The target was a ComEA family DNA-binding protein from Actinomycetes, or possibly one domain of it. The site lay on a short helix and the neighbouring loops, where arginines, exposed backbone and a few hydrophobic side chains came together. All structures and binding outcomes described here were computed, and none was measured experimentally.

The target sequence was: MPPVTSSAAPVTPGAATGTGGQTPAGEIVVDVAGKVRRPGIVTLPAGSRVHEAIRAAGGLRPGATTAGLNLARRLVDGEQVVVGRPPAPTGQAPSGGATGGQDAMVDLNTATLEQLDGLPGVGPVLAQRILDYRTEHGGFRNVAQLKNVSGIGPSRFADLEPKVRV

The starting design was a 73-residue minibinder: SGPWNELKEYARRFFEKRGKSEEDYYVFILNVELALDESEEFFKEMLREYLDYYDGSEKDFKFFLRMWKKIRQ

Predicted structure:
């Protein structure tokens, strides 16, 4: 429960932050990044969905992808919507803190066998297959290419996607 | 609606002619949809960016703008 609420709807803008009750309809603030026309902070009514944030950011730029975005999903105050990248389950770049932070994502193009072996659902055999794919194809160009590795189906990919990057 | 279908068919041919993916088409159509709640200026700016990126012509611009206006009515 954040000590700072969005502009809570039952109180006018500028109301003191409070966390003791439900937050009625109000405004949320999200950061829209990536292949949008006007990246940056947008303020939207609470209950707004991802596509409304994209529209407020000027729409999608050419070459964007919505793969991995649920355009109908309701936004969470303070989240980041990133367009044109493989989806991350986080709306914000995980800044690995020294304390309590271990959201460091494994880079598929530089990861060691040991790092890959540490991923959920990945053992030594699968880790080696990932390395073999990397070698054969000159690296990974996007995270979705993990699905081309034998042994990585939709369920395992869903588990891996939030933990890896290119 | 008729104008919406006409716009989509034209856009599909536009991207197909340029060897672009189904996703390029889908993203463009999504933008057209989003623009229906925005100003004509918003749509024109977005449309110019897309046509510049995909080497579209003034004929393409006029067509998309005409159809968008009909849909929006």
């Amino acid at each position: 429960m954040p000590p700072v609420t969005s502009s809570a709807a039952p109180v006018t803008p500028g109301a003191a932050t409070g966390t003791g009750g439900q937050t009625p309809a109000g405004e949320i603030v999200v950061d829209v990044a990536g292949k949008v026309r006007r990246p940056g902070i947008v303020t939207l009514p609470a209950g707004s969905r991802v596509h409304e944030a994209i529209r407020a950011a000027g729409g999608l730029r050419p070459g964007a992808t919505t793969a991995g975005l649920n355009l109908a999903r309701r936004l969470v105050d303070g989240e980041q919507v990133v367009v044109g990248r493989p989806p991350a389950p986080t709306g914000q770049a995980p800044s690995g803190g020294a304390t309590g932070g271990q959201d460091a994502m494994v880079d598929l193009n530089t990861a060691t066998l040991e790092q890959l072996d540490g991923l959920p659902g990945v053992g030594p055999v699968l880790a080696q297959r990932i390395l073999d794919y990397r070698t054969e194809h000159g690296g990974f160009r996007n995270v979705a290419q993990l699905k081309n590795v034998s042994g990585i189906g939709p369920s395992r990919f869903a588990d891996l996607e939030p933990k890896v990057r290119v | 609606s008729g104008p919406w279908n006409e716009l989509k068919e034209y856009a599909r041919r536009f991207f197909e002619k340029r060897g672009k993916s189904e996703e390029d088409y889908y993203v463009f159509i999504l933008n057209v949809e989003l623009a229906l709640d925005e100003s004509e200026e918003f749509f024109k700016e977005m449309l110019r960016e897309y046509l510049d990126y995909y080497d579209g012509s003034e004929k393409d611009f006029k067509f998309f703008l005409r159809m968008w206006k009909k849909i929006r009515q």

From the binder's second helix, Glu23 hydrogen-bonded to target Thr65 and Thr66, Val27 and Leu30 rested against target Leu60, and Asn31 bonded to that leucine's backbone. Binder Leu34, Asp37 and Glu38 gathered around target Arg55. From the third helix, Phe42 covered target Gly58, Glu45 and Glu49 paired with target Arg37, and Tyr50, Tyr53 and Tyr54 surrounded target Pro62. Every swap was made in the binder, and each variant was compared with the parent sequence, the best design up to that point.

Asn31→Lys gave a far poorer predicted binder. The asparagine had fitted against target Gly59 and Leu60, bonding to the Leu60 backbone, whereas the variant could not be placed reliably. A long, positive lysine probably suited neither this close approach nor the arginine-rich surroundings.

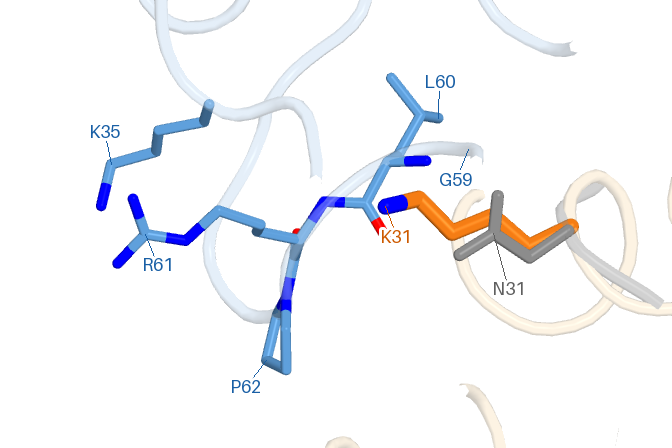
Asn31→Lys, overlaid on the parent pose near target Gly59, Leu60 and Arg61, with the old side chain gray, the new one orange and target residues blue. Dashes in these pictures mark polar contacts in a single prediction; a bond that most other predictions lack is treated as absent in the text.

With Tyr26→Leu + Glu49→Met + Tyr53→Leu, computed binding went down steeply and the pose became uncertain. Tyr26 had been peripheral, but Glu49 had formed salt bridges with target Arg37 and Arg61, and Tyr53 had leaned on target Pro62. Methionine cannot pair with arginine, a plausible cost, although no swap was tested alone.

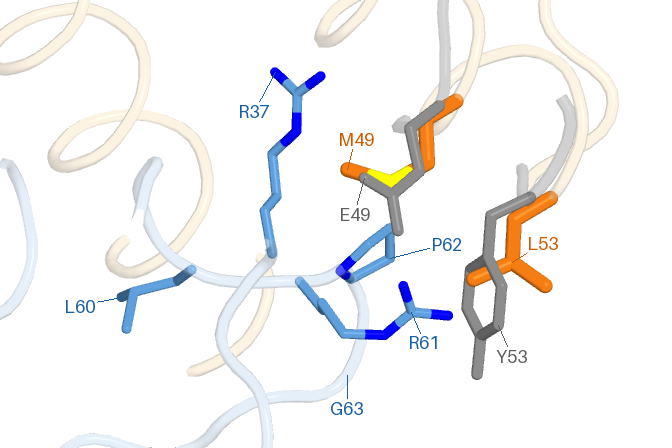
Glu49→Met and Tyr53→Leu beside target Arg37, Arg61 and Pro62.

Leu34→Phe came out ahead in the prediction and was carried forward. Leucine had reached only target Arg55, while the phenyl ring also met His51, Ile54 and Gly59. The broader nonpolar face apparently covered this part of the target helix more fully, outweighing the loosening of binder Leu30 from target Leu60 and Leu71.

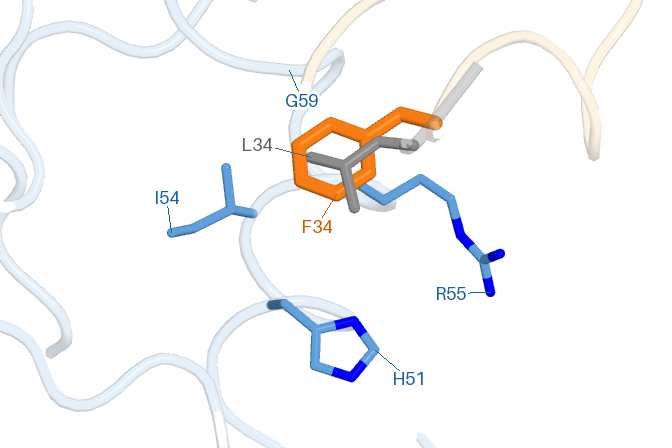
Leu34→Phe among target His51, Ile54, Arg55 and Gly59.

The predicted effect of Leu30→Tyr + Asn31→Ser + Glu38→Leu was strongly negative. Tyr30 gained a hydrogen bond to the target His51 backbone and lay against Leu60 and Leu71. However, the shorter Ser31 lost the bond to target Leu60, Leu38 gave up a faint contact with target Arg55, and binder Phe34 and Phe42 slipped from target Ile54 and Gly58. New contacts at one position seemingly could not offset these losses.

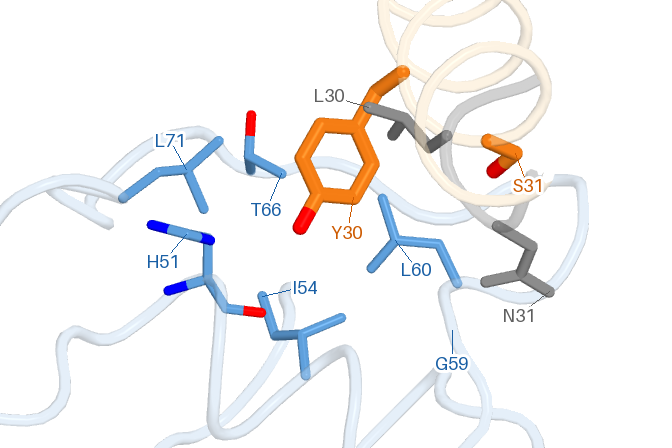
Leu30→Tyr and Asn31→Ser near target His51, Leu60 and Leu71.

Tyr50→Leu fell far behind in the prediction. The tyrosine had hydrogen-bonded to the backbone of target Leu60 and Arg61 and lain along Arg61 and Pro62. Leucine, which has no hydroxyl, kept only the proline contact, and binder Glu45 lost its salt bridge to target Arg37. In this parent sequence, leucine appeared a poor match for the loop's polar backbone.

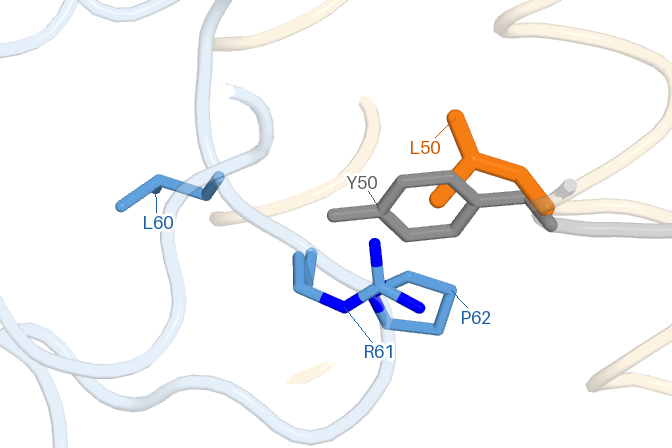
Tyr50→Leu next to target Leu60, Arg61 and Pro62.

Computed binding also dropped sharply for Leu30→Tyr + Asn31→Ala + Tyr50→Arg, which yielded no dependable pose. Leu30 had been only marginally engaged, but the other swaps removed the groups that bonded to the backbone of target Leu60 and Arg61, and brought a positive charge near the latter. Their separate contributions could not be resolved.

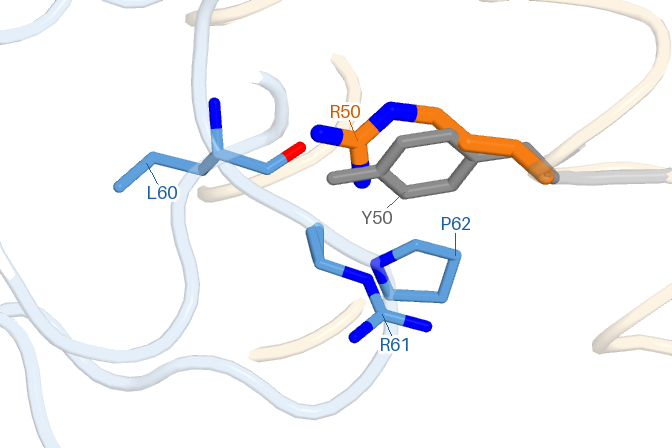
Tyr50→Arg, superimposed on the parent pose beside target Leu60, Arg61 and Pro62.

Glu38→Gln was a poorer predicted binder. The glutamate had only grazed target Arg55, and glutamine made no lasting contact. So small a change in contacts explained little, but the negative charge may have attracted the arginine even without a close pairing.

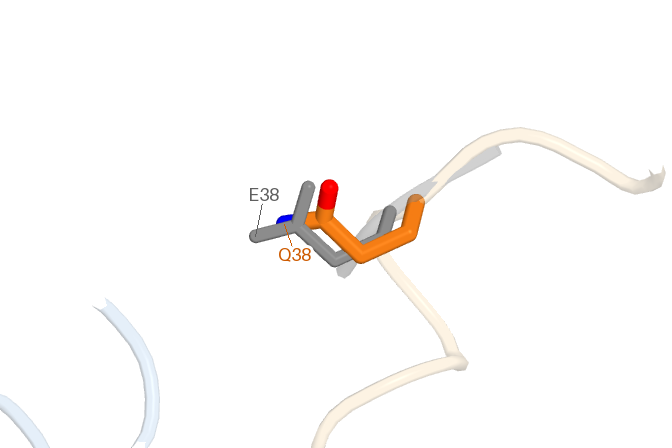
Glu38→Gln, with the parent binder overlaid on the new pose and no target residue near enough to draw.

For Glu23→His + Val27→Trp + Asn31→Tyr, the predicted effect was large and negative, and the binder had no trustworthy placement. The original residues had bonded to target Thr65 and Thr66 and fitted around Leu60. Bulky rings on successive helical turns may have left too little room for the target loop.

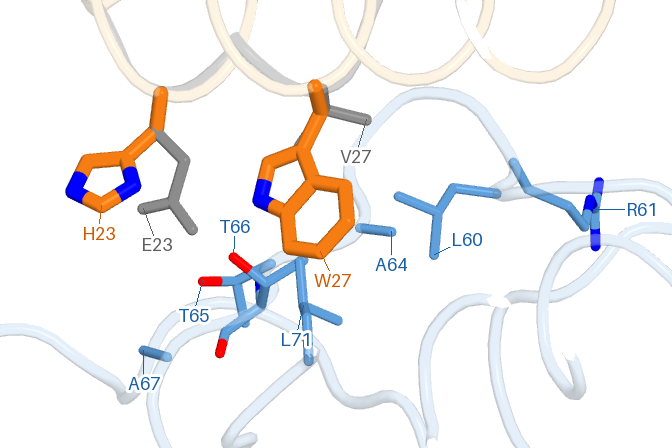
Val27→Trp and Glu23→His, laid onto the parent pose near target Leu60, Thr65 and Thr66.

Phe34→Ile lowered computed binding. Isoleucine retained target Arg55 but lost His51, Ile54 and Gly59, much like the original leucine. This supported the inference that the position needed the reach of a ring as well as hydrophobicity.

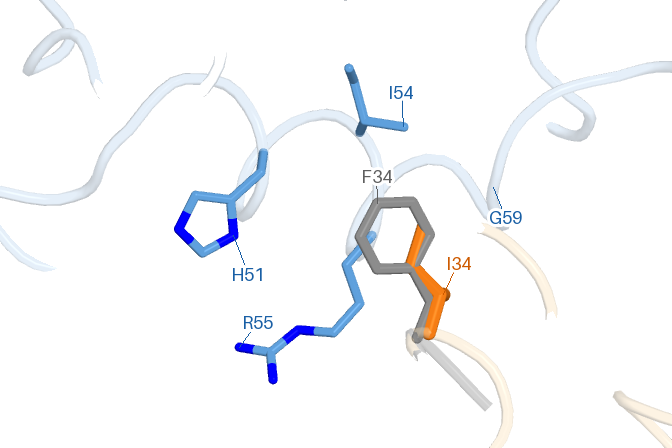
Phe34→Ile facing target His51, Ile54, Arg55 and Gly59.

Glu45→Ile likewise came out behind in the prediction. A salt bridge with target Arg37 gave way to a glancing contact, suggesting that a hydrophobic side chain was less useful than an acid near this arginine.

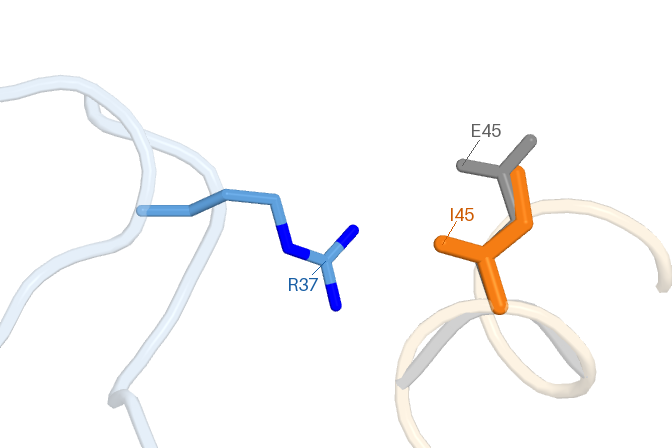
Glu45→Ile near target Arg37, with the parent binder laid onto the new pose.

Phe42→Tyr produced a better predicted binder and became the parent sequence. The ring stayed against target Gly58, while the added hydroxyl allowed hydrogen bonding to the backbone of Arg55, Gly58 and Gly59. Backbone groups are often left unpaired where a helix ends, which may explain the benefit. Binder Met46 and Glu49 also settled against target Arg37, although Phe34 lost touch with target Gly59.

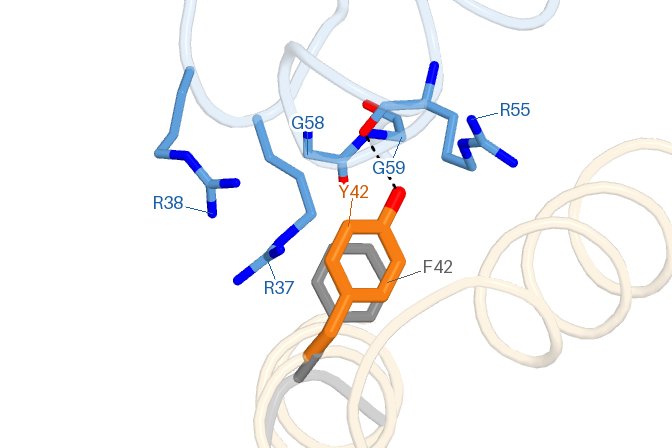
Phe42→Tyr beside target Arg55, Gly58 and Gly59.

Asn31→His sent computed binding far down, leaving no credible pose. Histidine can form hydrogen bonds, but its ring presumably could not reproduce the compact amide's fit against target Gly59 and the Leu60 backbone.

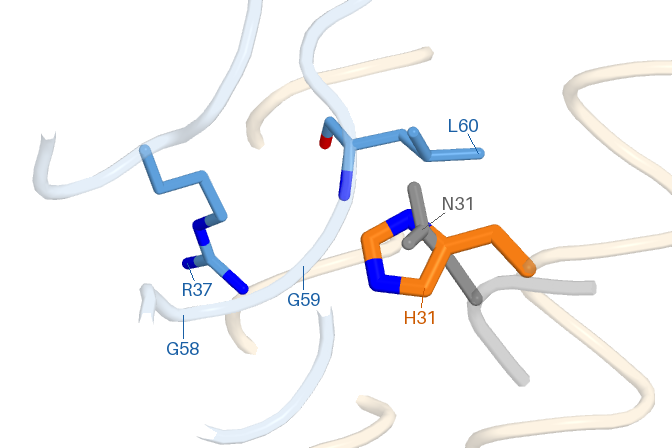
Asn31→His near target Gly58, Gly59 and Leu60.

Asn31→Gln + Phe34→Ala + Tyr50→Ser was a much poorer predicted binder, again without a well-defined placement. The swaps lengthened the amide that bonded to target Leu60 and removed the rings lying against target Arg55 and Pro62. Any of these changes could have contributed.

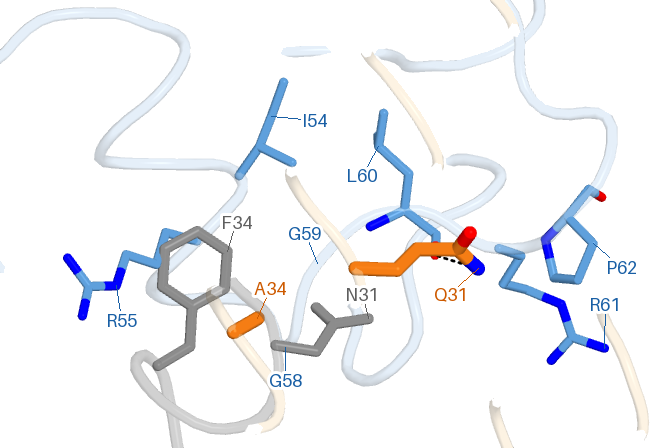
Phe34→Ala and Asn31→Gln near target Ile54, Arg55, Gly59 and Leu60.

The predicted effect of Phe34→Tyr was strongly negative. Tyrosine bonded to the target His51 backbone and touched Arg55 and Gly59, but lost the phenylalanine's nonpolar contacts with His51 and Ile54. Target Arg55 also lost its hydrogen bond with binder Tyr42 and the salt bridge that binder Glu38 made in this parent. Accommodating the hydroxyl seemed to disturb the neighbouring interactions, in contrast to the same swap at position 42.

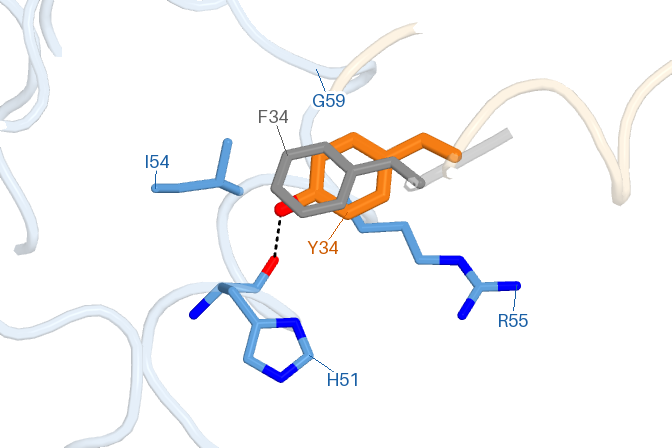
Phe34→Tyr against target His51, Ile54, Arg55 and Gly59.

Tyr42→Asp ended far behind in the prediction. The short aspartate only brushed target Arg37, abandoning both the cover over Gly58 and the backbone hydrogen bonds, and binder Glu38 parted from target Arg55. A complementary charge was apparently no substitute for the ring and its hydroxyl.

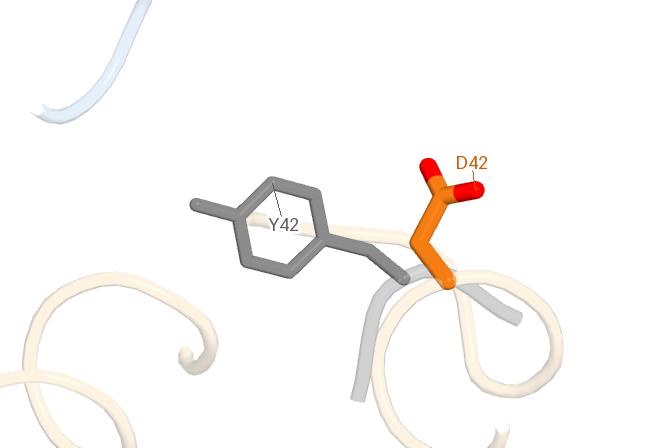
Tyr42→Asp, with the parent binder superimposed on the new pose and no target residue within drawing range.

Tyr53→Thr left computed binding essentially unchanged and was not retained. Threonine still contacted target Pro62, so a ring seemed unnecessary here. Binder Tyr54 gained a hydrogen bond to the target Gly63 backbone, while binder Met46 moved off target Arg37.

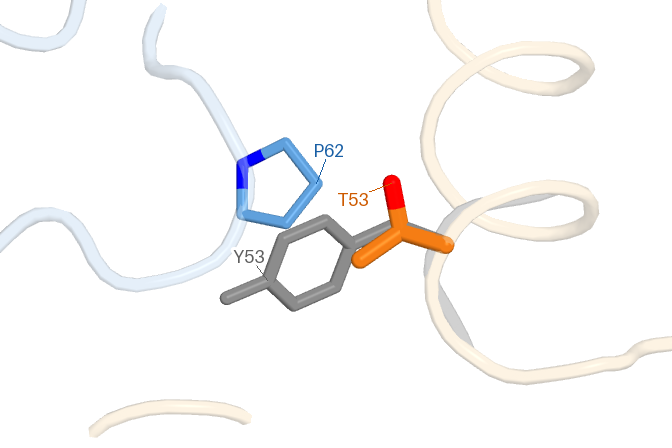
Tyr53→Thr beside target Pro62, with the parent binder overlaid on the new pose.

With Glu33→Gln + Glu45→Asp + Tyr50→Thr, computed binding went up, and all three swaps were kept. Position 33 had no stable target contact before or after. Asp45 remained acidic but lost the salt bridge to target Arg37, and Thr50 gave up the bonds to target Leu60 and Arg61, only skimming Pro62. Elsewhere, binder Phe34 regained target Gly59 as Asn31 left it, and binder Tyr54 bonded to the target Gly63 backbone. These contacts did not readily explain the gain, and no swap could be credited alone. The result did show that Tyr50 was dispensable in this background, despite the earlier outcome with leucine.

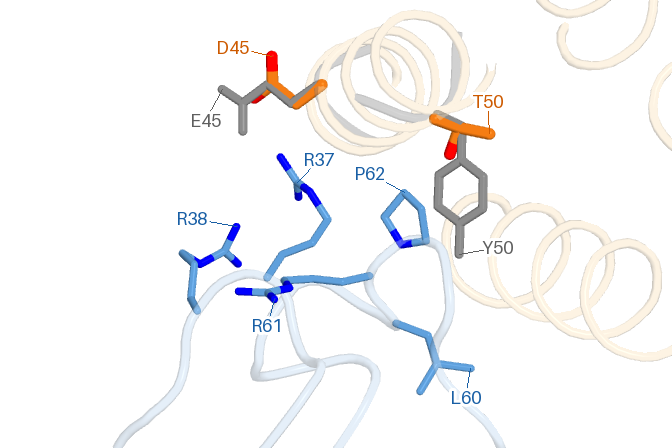
Tyr50→Thr and Glu45→Asp near target Arg37, Leu60, Arg61 and Pro62.

Glu23→Asp + Leu30→Ala + Asp45→Asn gave a far poorer predicted binder whose pose could not be established. Aspartate may have been too short to bond to target Thr65 and Thr66, alanine too small to replace the leucine then resting on target Leu60 and Leu71, and asparagine lacked the charge to attract target Arg37. These possibilities were not separated.

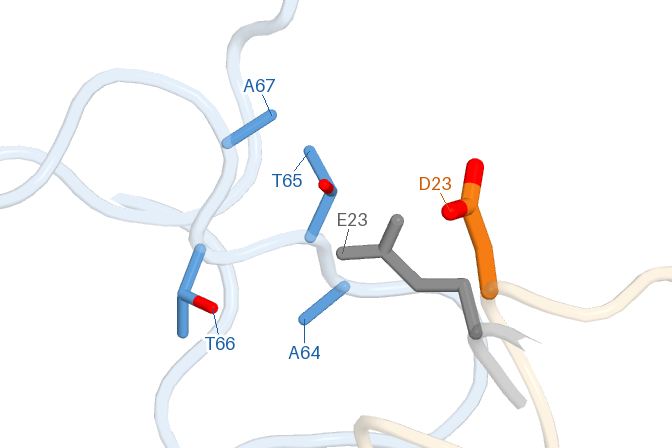
Glu23→Asp beside target Ala64, Thr65, Thr66 and Ala67.

The best design overall therefore carried Glu33→Gln + Leu34→Phe + Phe42→Tyr + Glu45→Asp + Tyr50→Thr. It was a far better predicted binder than the starting design, and its interface was modelled with confidence.

Its sequence was: SGPWNELKEYARRFFEKRGKSEEDYYVFILNVQFALDESEEYFKDMLRETLDYYDGSEKDFKFFLRMWKKIRQ

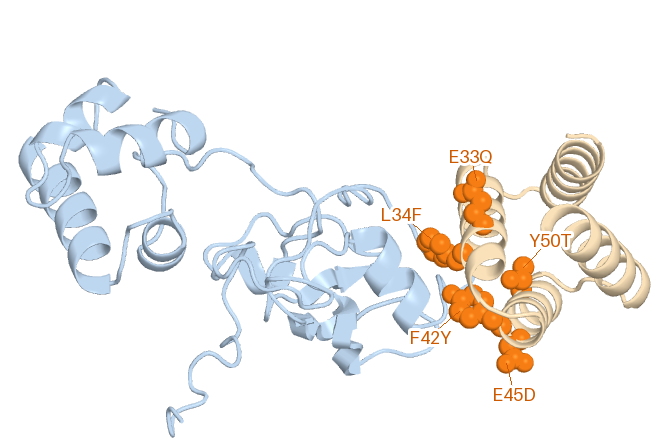
The final complex, with the target pale blue, the binder pale orange and the side chains that differ from the start shown as orange spheres.

Taken together, the predictions favored a binder that combined close nonpolar contact with hydrogen bonds to the target's exposed backbone. The clearest preferences were Phe34 against target His51, Ile54 and Arg55, Tyr42 at the backbone of target Arg55, Gly58 and Gly59, and the compact amide of Asn31 at target Leu60. Acidic side chains at binder positions 37 and 38 complemented target Arg55, as those at 45 and 49 did target Arg37, though only positions 38 and 45 were tested singly. Binder Glu23 at the target threonines and hydrophobic Val27 and Leu30 at target Leu60 completed that face, but were varied only in combinations. Around target Pro62, binder Tyr54 held on to the loop, while position 53 tolerated threonine, as did position 50 alongside other swaps. The predictions argued against replacing Asn31, placing an aliphatic residue or tyrosine at 34, putting aspartate at 42 or leucine at 50, and removing the negative charges near the target's arginines.